# Side-chain swaps in a minibinder against a Dyadobacter AhpC/TSA family protein

The target is an AhpC/TSA family protein from Dyadobacter.

Target sequence: MASHYSKVLEPRTAMRITWLLLLFTLWLQPSTLWAQEPTHTAPSKLRVLLFLDPECPITQSYMREIRNLIADYEPKGVTFEAIFPTYTVTDAEIKKFFVKYKVPLKGRTDPAHITTKRYGATTMPEVVLVSGIGQTLYQGAIDNWYYALGKNRPKATAAYLRNALEAGLQGAPILVRKTEAIGCLINE

Starting binder sequence: MIEGFSQEDLDFIYKRGKKDPFARKRLKRMSKYSEEEKRKIIVEMMIVYYYEGVDEELEEYFKKKR

Co-folded model of the target and the binder:
């Protein structure tokens, strides 16, 4: 009888044969009480992965916006995870970096590049927005502030990650799903 | 990124990287990399520093070439 769907319902494995008629009628509630597929609304567990390098000037330039993103979206249920794929970066350097920039994240290394390769990240800073079921919703630059190395607009005119976060939180389609990140290269 | 620089420029950039406090520190930790890989990685790091305007010697070197 372990079901979470208000008056309902649990895993799709059969160990409760002695109450099968009751559980069977619950499972035979013909339309199934959970209809996850008809909505594209992501669960509230949106995750932002940030690929960063503490000695990259472009990463450093984005730390204020990253701090603002965390402040704006963590209260809305979005989680942020910072990944430092550069092999020479230590945990102590990550901690010092976040203290310096007042970013409330722990961060982690990626010594086998498992996460880096899974998402095909190439650049720092680069971001990946992931849904609660693990689908990539957006990947690329935080915004269009930079358009080449050493070249940035006075201010961003397209807020790629913010737009993707707003759409994802509302269950609306994400119109720009991929952009090219400008920054420092991730080395194998 | 390295493509578009002469070998003379790349030599200067690498020499500068061996003196930069951050690039030098990273170079010392690159025991898993071949000498060719170390050079490539450090040069790429210093090219970003040049384009971002955070290294005065690289700024001055390339200013003379304009």
């Amino acid at each position: 009888m372990a079901s979470h769907y208000s008056k309902v319902l649990e895993p799709r494995t059969a160990m409760r044969i002695t109450w099968l008629l009751l559980l069977f009628t619950l499972w035979l509630q013909p339309s199934t009480l959970w209809a996850q597929e008809p909505t594209h609304t992501a669960p509230s567990k949106l995750r932002v992965l940030l690929f960063l390098d503490p000695e990259c000037p472009i990463t450093q330039s984005y730390m204020r916006e990253i701090r603002n993103l965390i402040a704006d979206y963590e209260p809305k249920g979005v989680t942020f995870e910072a990944i430092f794929p550069t092999y020479t970066v230590t945990d102590a350097e990550i901690k010092k970096f976040f203290v310096k920039y007042k970013v409330p994240l722990k961060g982690r290394t990626d010594p086998a590049h498992i996460t880096t390769k899974r998402y095909g990240a190439t650049t720092m800073p680069e971001v990946v927005l992931v849904s609660g079921i693990g689908q990539t919703l957006y990947q690329g630059a935080i915004d269009n502030w930079y358009y080449a190395l050493g070249k940035n607009r006075p201010k961003a005119t397209a807020a790629y990650l913010r737009n993707a976060l707003e759409a994802g939180l509302q269950g609306a389609p994400i119109l720009v799903r991929k952009t090219e990140a400008i920054g420092c290269l991730i080395n194998e | 990124m390295i493509e578009g620089f002469s070998q003379e420029d790349l030599d200067f950039i690498y020499k500068r990287g061996k003196k930069d406090p951050f690039a030098r520190k990273r170079l010392k930790r690159m025991s898993k990399y071949s000498e060719e890989e170390k050079r490539k990685i450090i040069v790429e790091m210093m090219i970003v520093y040049y384009y971002e305007g955070v290294d005065e010697e690289l700024e001055e070197y390339f200013k003379k070439k304009r």

All structures and binding outcomes here are computed predictions, and none is an experimental measurement.

## V48L

With V48L introduced, the predicted affinity of the binder falls sharply below that of the starting design, which is the current lead. Val48, in the binder's third helix, rests against the target's Pro57, Leu149 and Cys184. The leucine variant has no reliable bound structure. Leucine is just as nonpolar but reaches farther, so this hydrophobic site may have little room to spare.

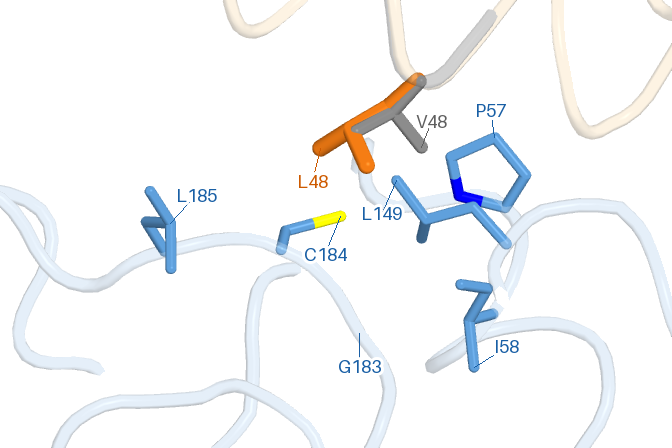
V48L, overlaid on the earlier pose near Pro57, Leu149 and Cys184, with the old side chain gray, the new one orange and target residues blue. Here and below, any dashes link polar atoms that lie close in one sampled model; only those that persist from model to model count as bonds in the text.

## I41M

In the I41M variant, the modelled bond with the target is far weaker than in the current lead. Ile41, also in the third helix, lies against the target's Asn187, and with methionine the binder cannot be placed with any certainty. A flexible, unbranched chain may be a poor substitute for the shape of isoleucine.

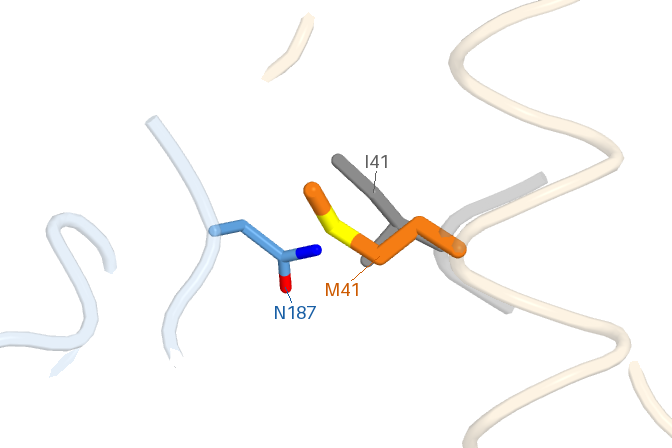
The I41M swap beside the target's Asn187.

## Y33G

It seems that Y33G, when placed in the current lead, is highly unfavorable to predicted binding. Tyr33 sits in the loop between the binder's second and third helices and touches the target's Tyr87. Glycine removes the ring and loosens the backbone, either of which could explain why no dependable complex emerges.

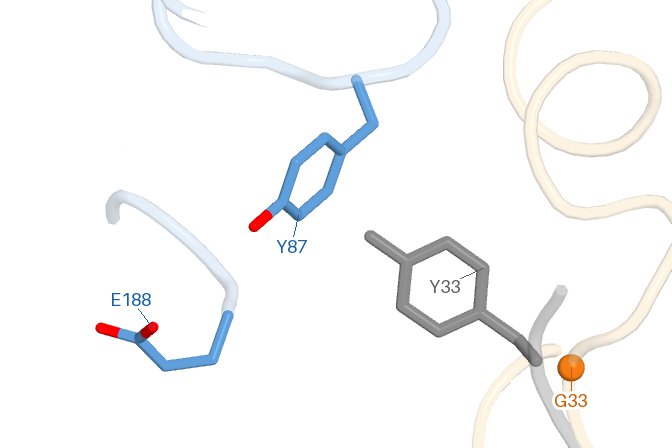
Y33G, overlaid on the earlier pose near the target's Tyr87 and Glu188.

## K40T

The K40T mutant is expected to bind much less avidly than the current lead. Lys40, in the third helix, only grazes the target's Asn187, yet the variant has no trustworthy pose. So faint a contact does not explain the loss, though threonine's poor fit to helices may contribute.

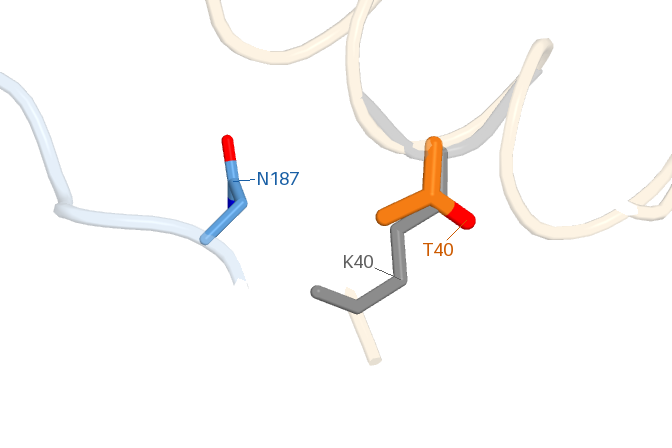
K40T, overlaid on the earlier pose near the target's Asn187.

## I41V

With I41V introduced, computed affinity drops steeply. Valine keeps isoleucine's branching but is one carbon shorter, and the binder's position again becomes uncertain. Taken with the methionine result, this suggests that the position facing the target's Asn187 needs a particular shape as well as hydrophobicity.

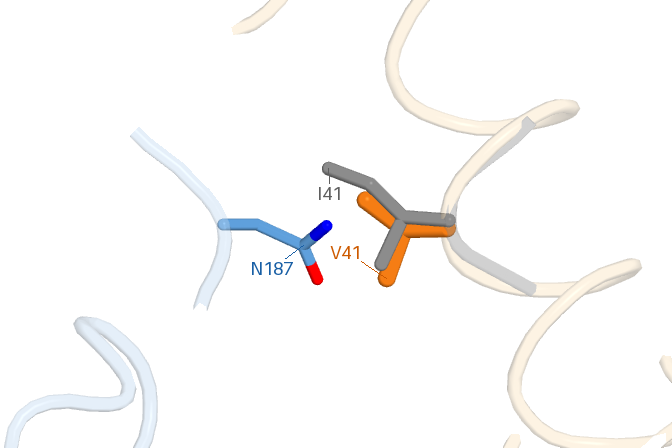
I41V, overlaid on the earlier pose beside the target's Asn187.

## E52H

In the E52H variant, the predicted association is much weaker than in the current lead. Glu52, in the third helix, lies against the target's Pro57, Ile58 and Tyr146, and hydrogen-bonds to Tyr146 and the backbone of Gly150. Histidine yields no convincing bound arrangement, perhaps because its ring fits badly where a slender chain sat.

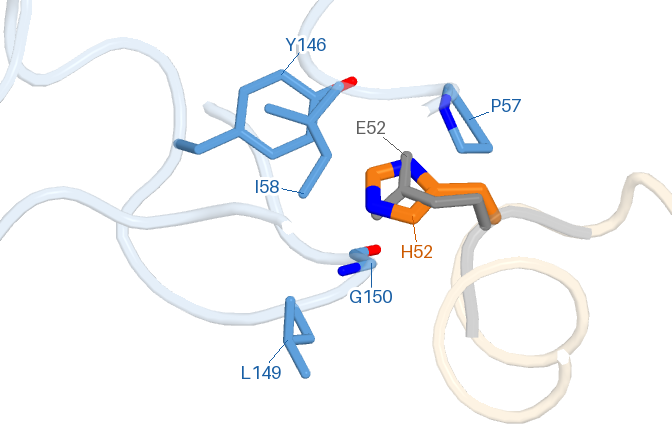
The E52H swap among the target's Pro57, Ile58, Tyr146 and Gly150.

## F22M

Placed in the current lead, F22M appears favorable to predicted binding, and this variant becomes the new lead. Phe22, in the binder's second helix, leans on the target's Glu55, and Met22 does the same. The unchanged contact does not explain the gain, although a pliable chain might settle against the glutamate more easily than a rigid ring.

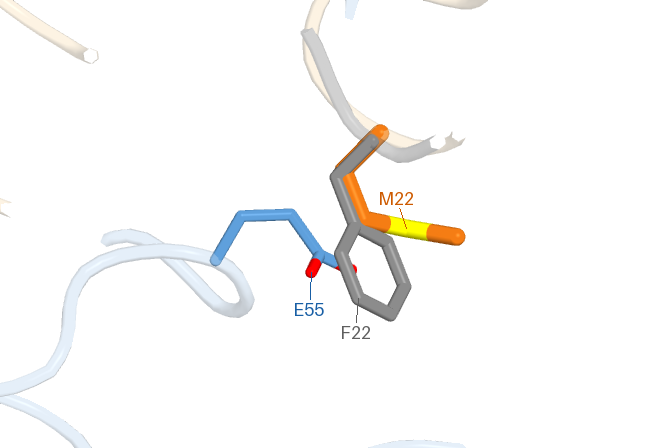
The F22M swap beside the target's Glu55.

## Y51G

The Y51G mutant is predicted to bind far less avidly than the current lead, which now carries F22M. Tyr51, in the third helix, covers the target's Leu149, whereas the glycine variant finds no well-defined pose. Glycine probably leaves that nonpolar surface bare and may also destabilize the helix.

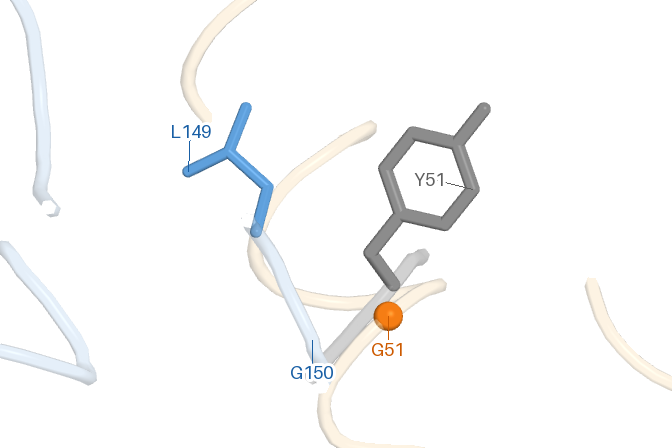
The Y51G swap near the target's Leu149 and Gly150.

## G17A

With G17A introduced, modelled affinity rises, and the swap joins F22M in the current lead. Position 17 lies in the binder's first helix and makes no lasting contact with the target as either glycine or alanine. Elsewhere, the binder's Met45 now touches the target's Cys184. Alanine favors helices more than glycine does, so the benefit plausibly comes from a steadier fold.

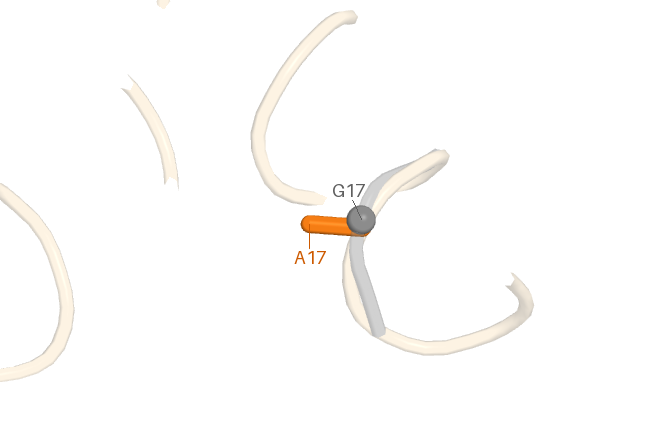
The G17A swap, with no target residue near enough to be drawn.

## R26E

In the R26E variant, the computed bond with the target is far weaker than in the current lead. Arg26, in the second helix, forms a salt bridge with the target's Asp53 and lies along Glu55 and Thr88. The variant cannot be placed reliably, most likely because reversing the charge breaks that bridge and sets an acid against an acidic loop.

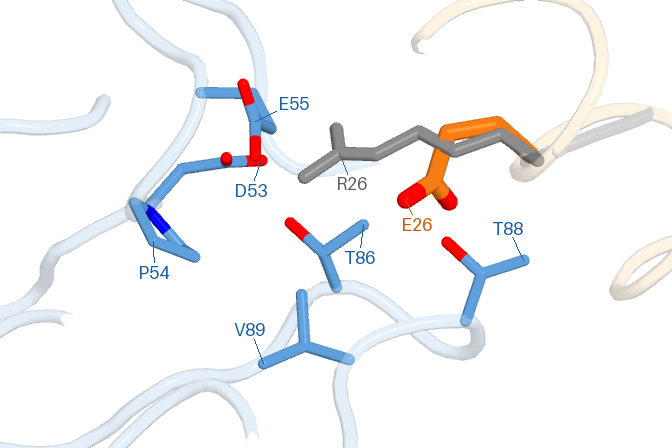
R26E, overlaid on the earlier pose near the target's Asp53, Glu55 and Thr88.

## E44H

It seems that E44H is strongly unfavorable to predicted binding in the current lead. Glu44, in the third helix, hydrogen-bonds to the target's Asn187. His44 instead lies against Leu149, Cys184 and Leu185, while the binder's Val48 picks up the target's Ile58.

Meanwhile, the binder's Met1 leaves the target's Leu185, and its Lys32 loses both a contact with Tyr87 and a hydrogen bond to the backbone of Glu188. The added packing apparently cannot repay these losses and that of the Asn187 bond.

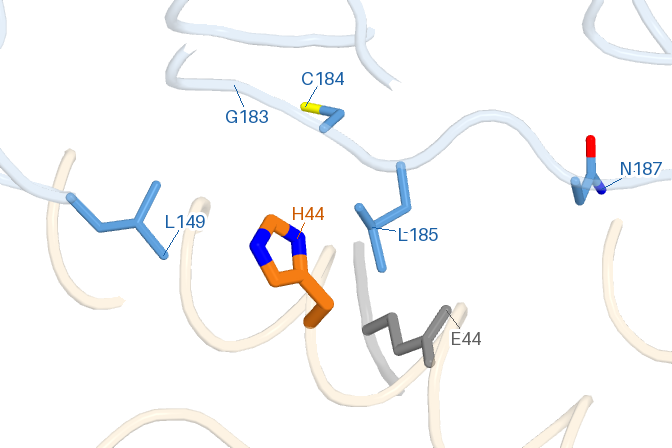
The E44H swap near the target's Leu149, Cys184, Leu185 and Asn187.

## I41Y

The I41Y mutant is expected to bind less avidly than the current lead. Tyr41 keeps isoleucine's contact with the target's Asn187 and also reaches Thr86. The binder's Met1 gains Leu149, and its Met45 gains Glu55 and Cys56. However, the binder's Lys32 parts from the target's Tyr87, and both Lys32 and Tyr33 lose their hydrogen bonds to the Glu188 backbone.

The ring may shift the binder at the expense of this loop. Still, the penalty is milder than methionine or valine incurred in the starting design, so size alone does not explain the preference for isoleucine.

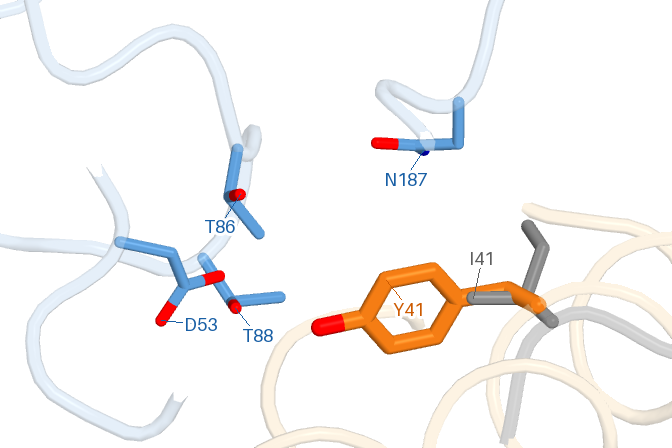
The I41Y swap near the target's Thr86 and Asn187.

## E52M

With E52M introduced, predicted affinity holds roughly steady, and the current lead keeps glutamate. Met52 retains the packing against the target's Pro57, Ile58 and Tyr146 but gives up the hydrogen bonds to Tyr146 and Gly150. The binder's Tyr33 also loses its bond to the Glu188 backbone. Since methionine is tolerated and histidine was not, a slim, flexible shape seems to matter more here than charge or hydrogen bonding.

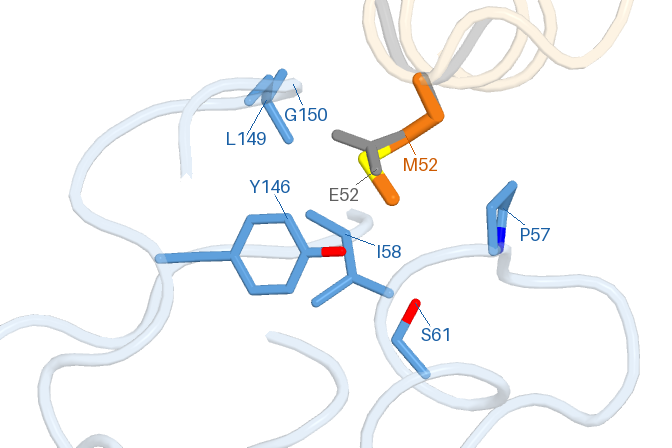
The E52M swap among the target's Pro57, Ile58, Tyr146 and Gly150.

## E59Q

In the E59Q variant, the modelled association is about as strong as in the current lead, and the swap is not retained. Position 59, in the binder's fourth helix, has no persistent contact with the target before or after, which is probably why removing its charge matters little.

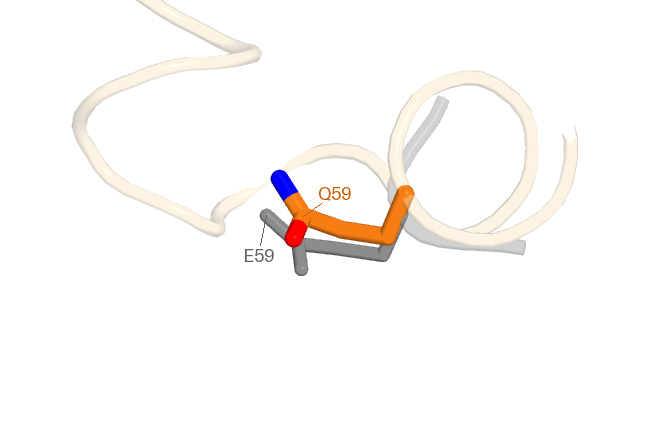
The E59Q swap, with no target residue within drawing distance.

## Y51G with G17A and F22M

Placed in the current lead, which now includes G17A, Y51G is again very unfavorable to predicted binding. The contact between the binder's Tyr51 and the target's Leu149 is removed, and no credible pose results. Whatever Ala17 contributes, it does not make up for glycine here.

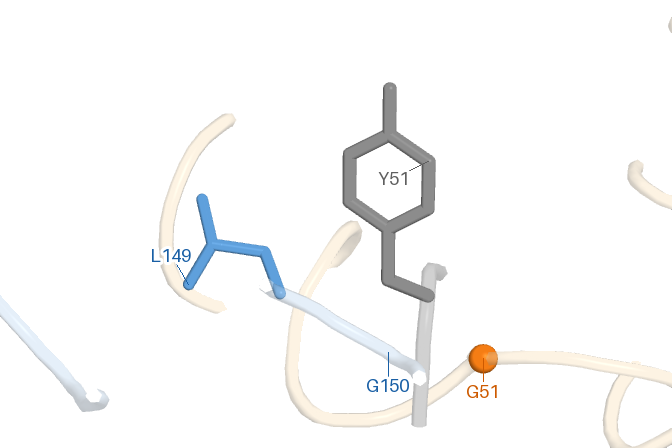
The Y51G swap beside the target's Leu149 and Gly150.

## The resulting design

The best design overall carries G17A and F22M. It is predicted to bind far better than the starting design, through an interface that is modelled with confidence.

Final binder sequence: MIEGFSQEDLDFIYKRAKKDPMARKRLKRMSKYSEEEKRKIIVEMMIVYYYEGVDEELEEYFKKKR

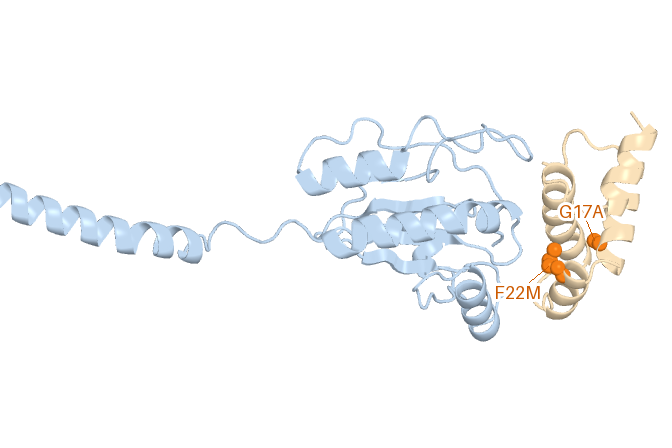
The whole final complex, with the target pale blue, the binder pale orange and the side chains of G17A and F22M as orange spheres.

## What the target asks of a binder

Along the binder's third helix, the predictions favor compact valine at position 48 against the target's Pro57, Leu149 and Cys184, and tyrosine at 51 over Leu149. Position 52 takes a slender chain, glutamate or methionine, against Pro57, Ile58 and Tyr146. The target's Asn187 is best met by isoleucine at 41 and a hydrogen-bonding glutamate at 44.

In the second helix, the predictions favor arginine at 26 opposite the target's Asp53, and methionine over phenylalanine at 22 beside Glu55. The binder's Lys25 and Arg29 pair with the target's Glu93, and its Tyr49 bonds to the Glu55 backbone, although none of these was varied. In the loop, Lys32 and Tyr33 engage the target's Tyr87 and Glu188. Away from the interface, alanine is preferred to glycine at 17.

The predictions argue against glycine at 33 or 51, an acid at 26, histidine at 44 or 52, leucine at 48, threonine at 40, and methionine, valine or tyrosine at 41. They also caution against judging a swap by the contacts it adds, since new packing can come at the cost of interactions elsewhere.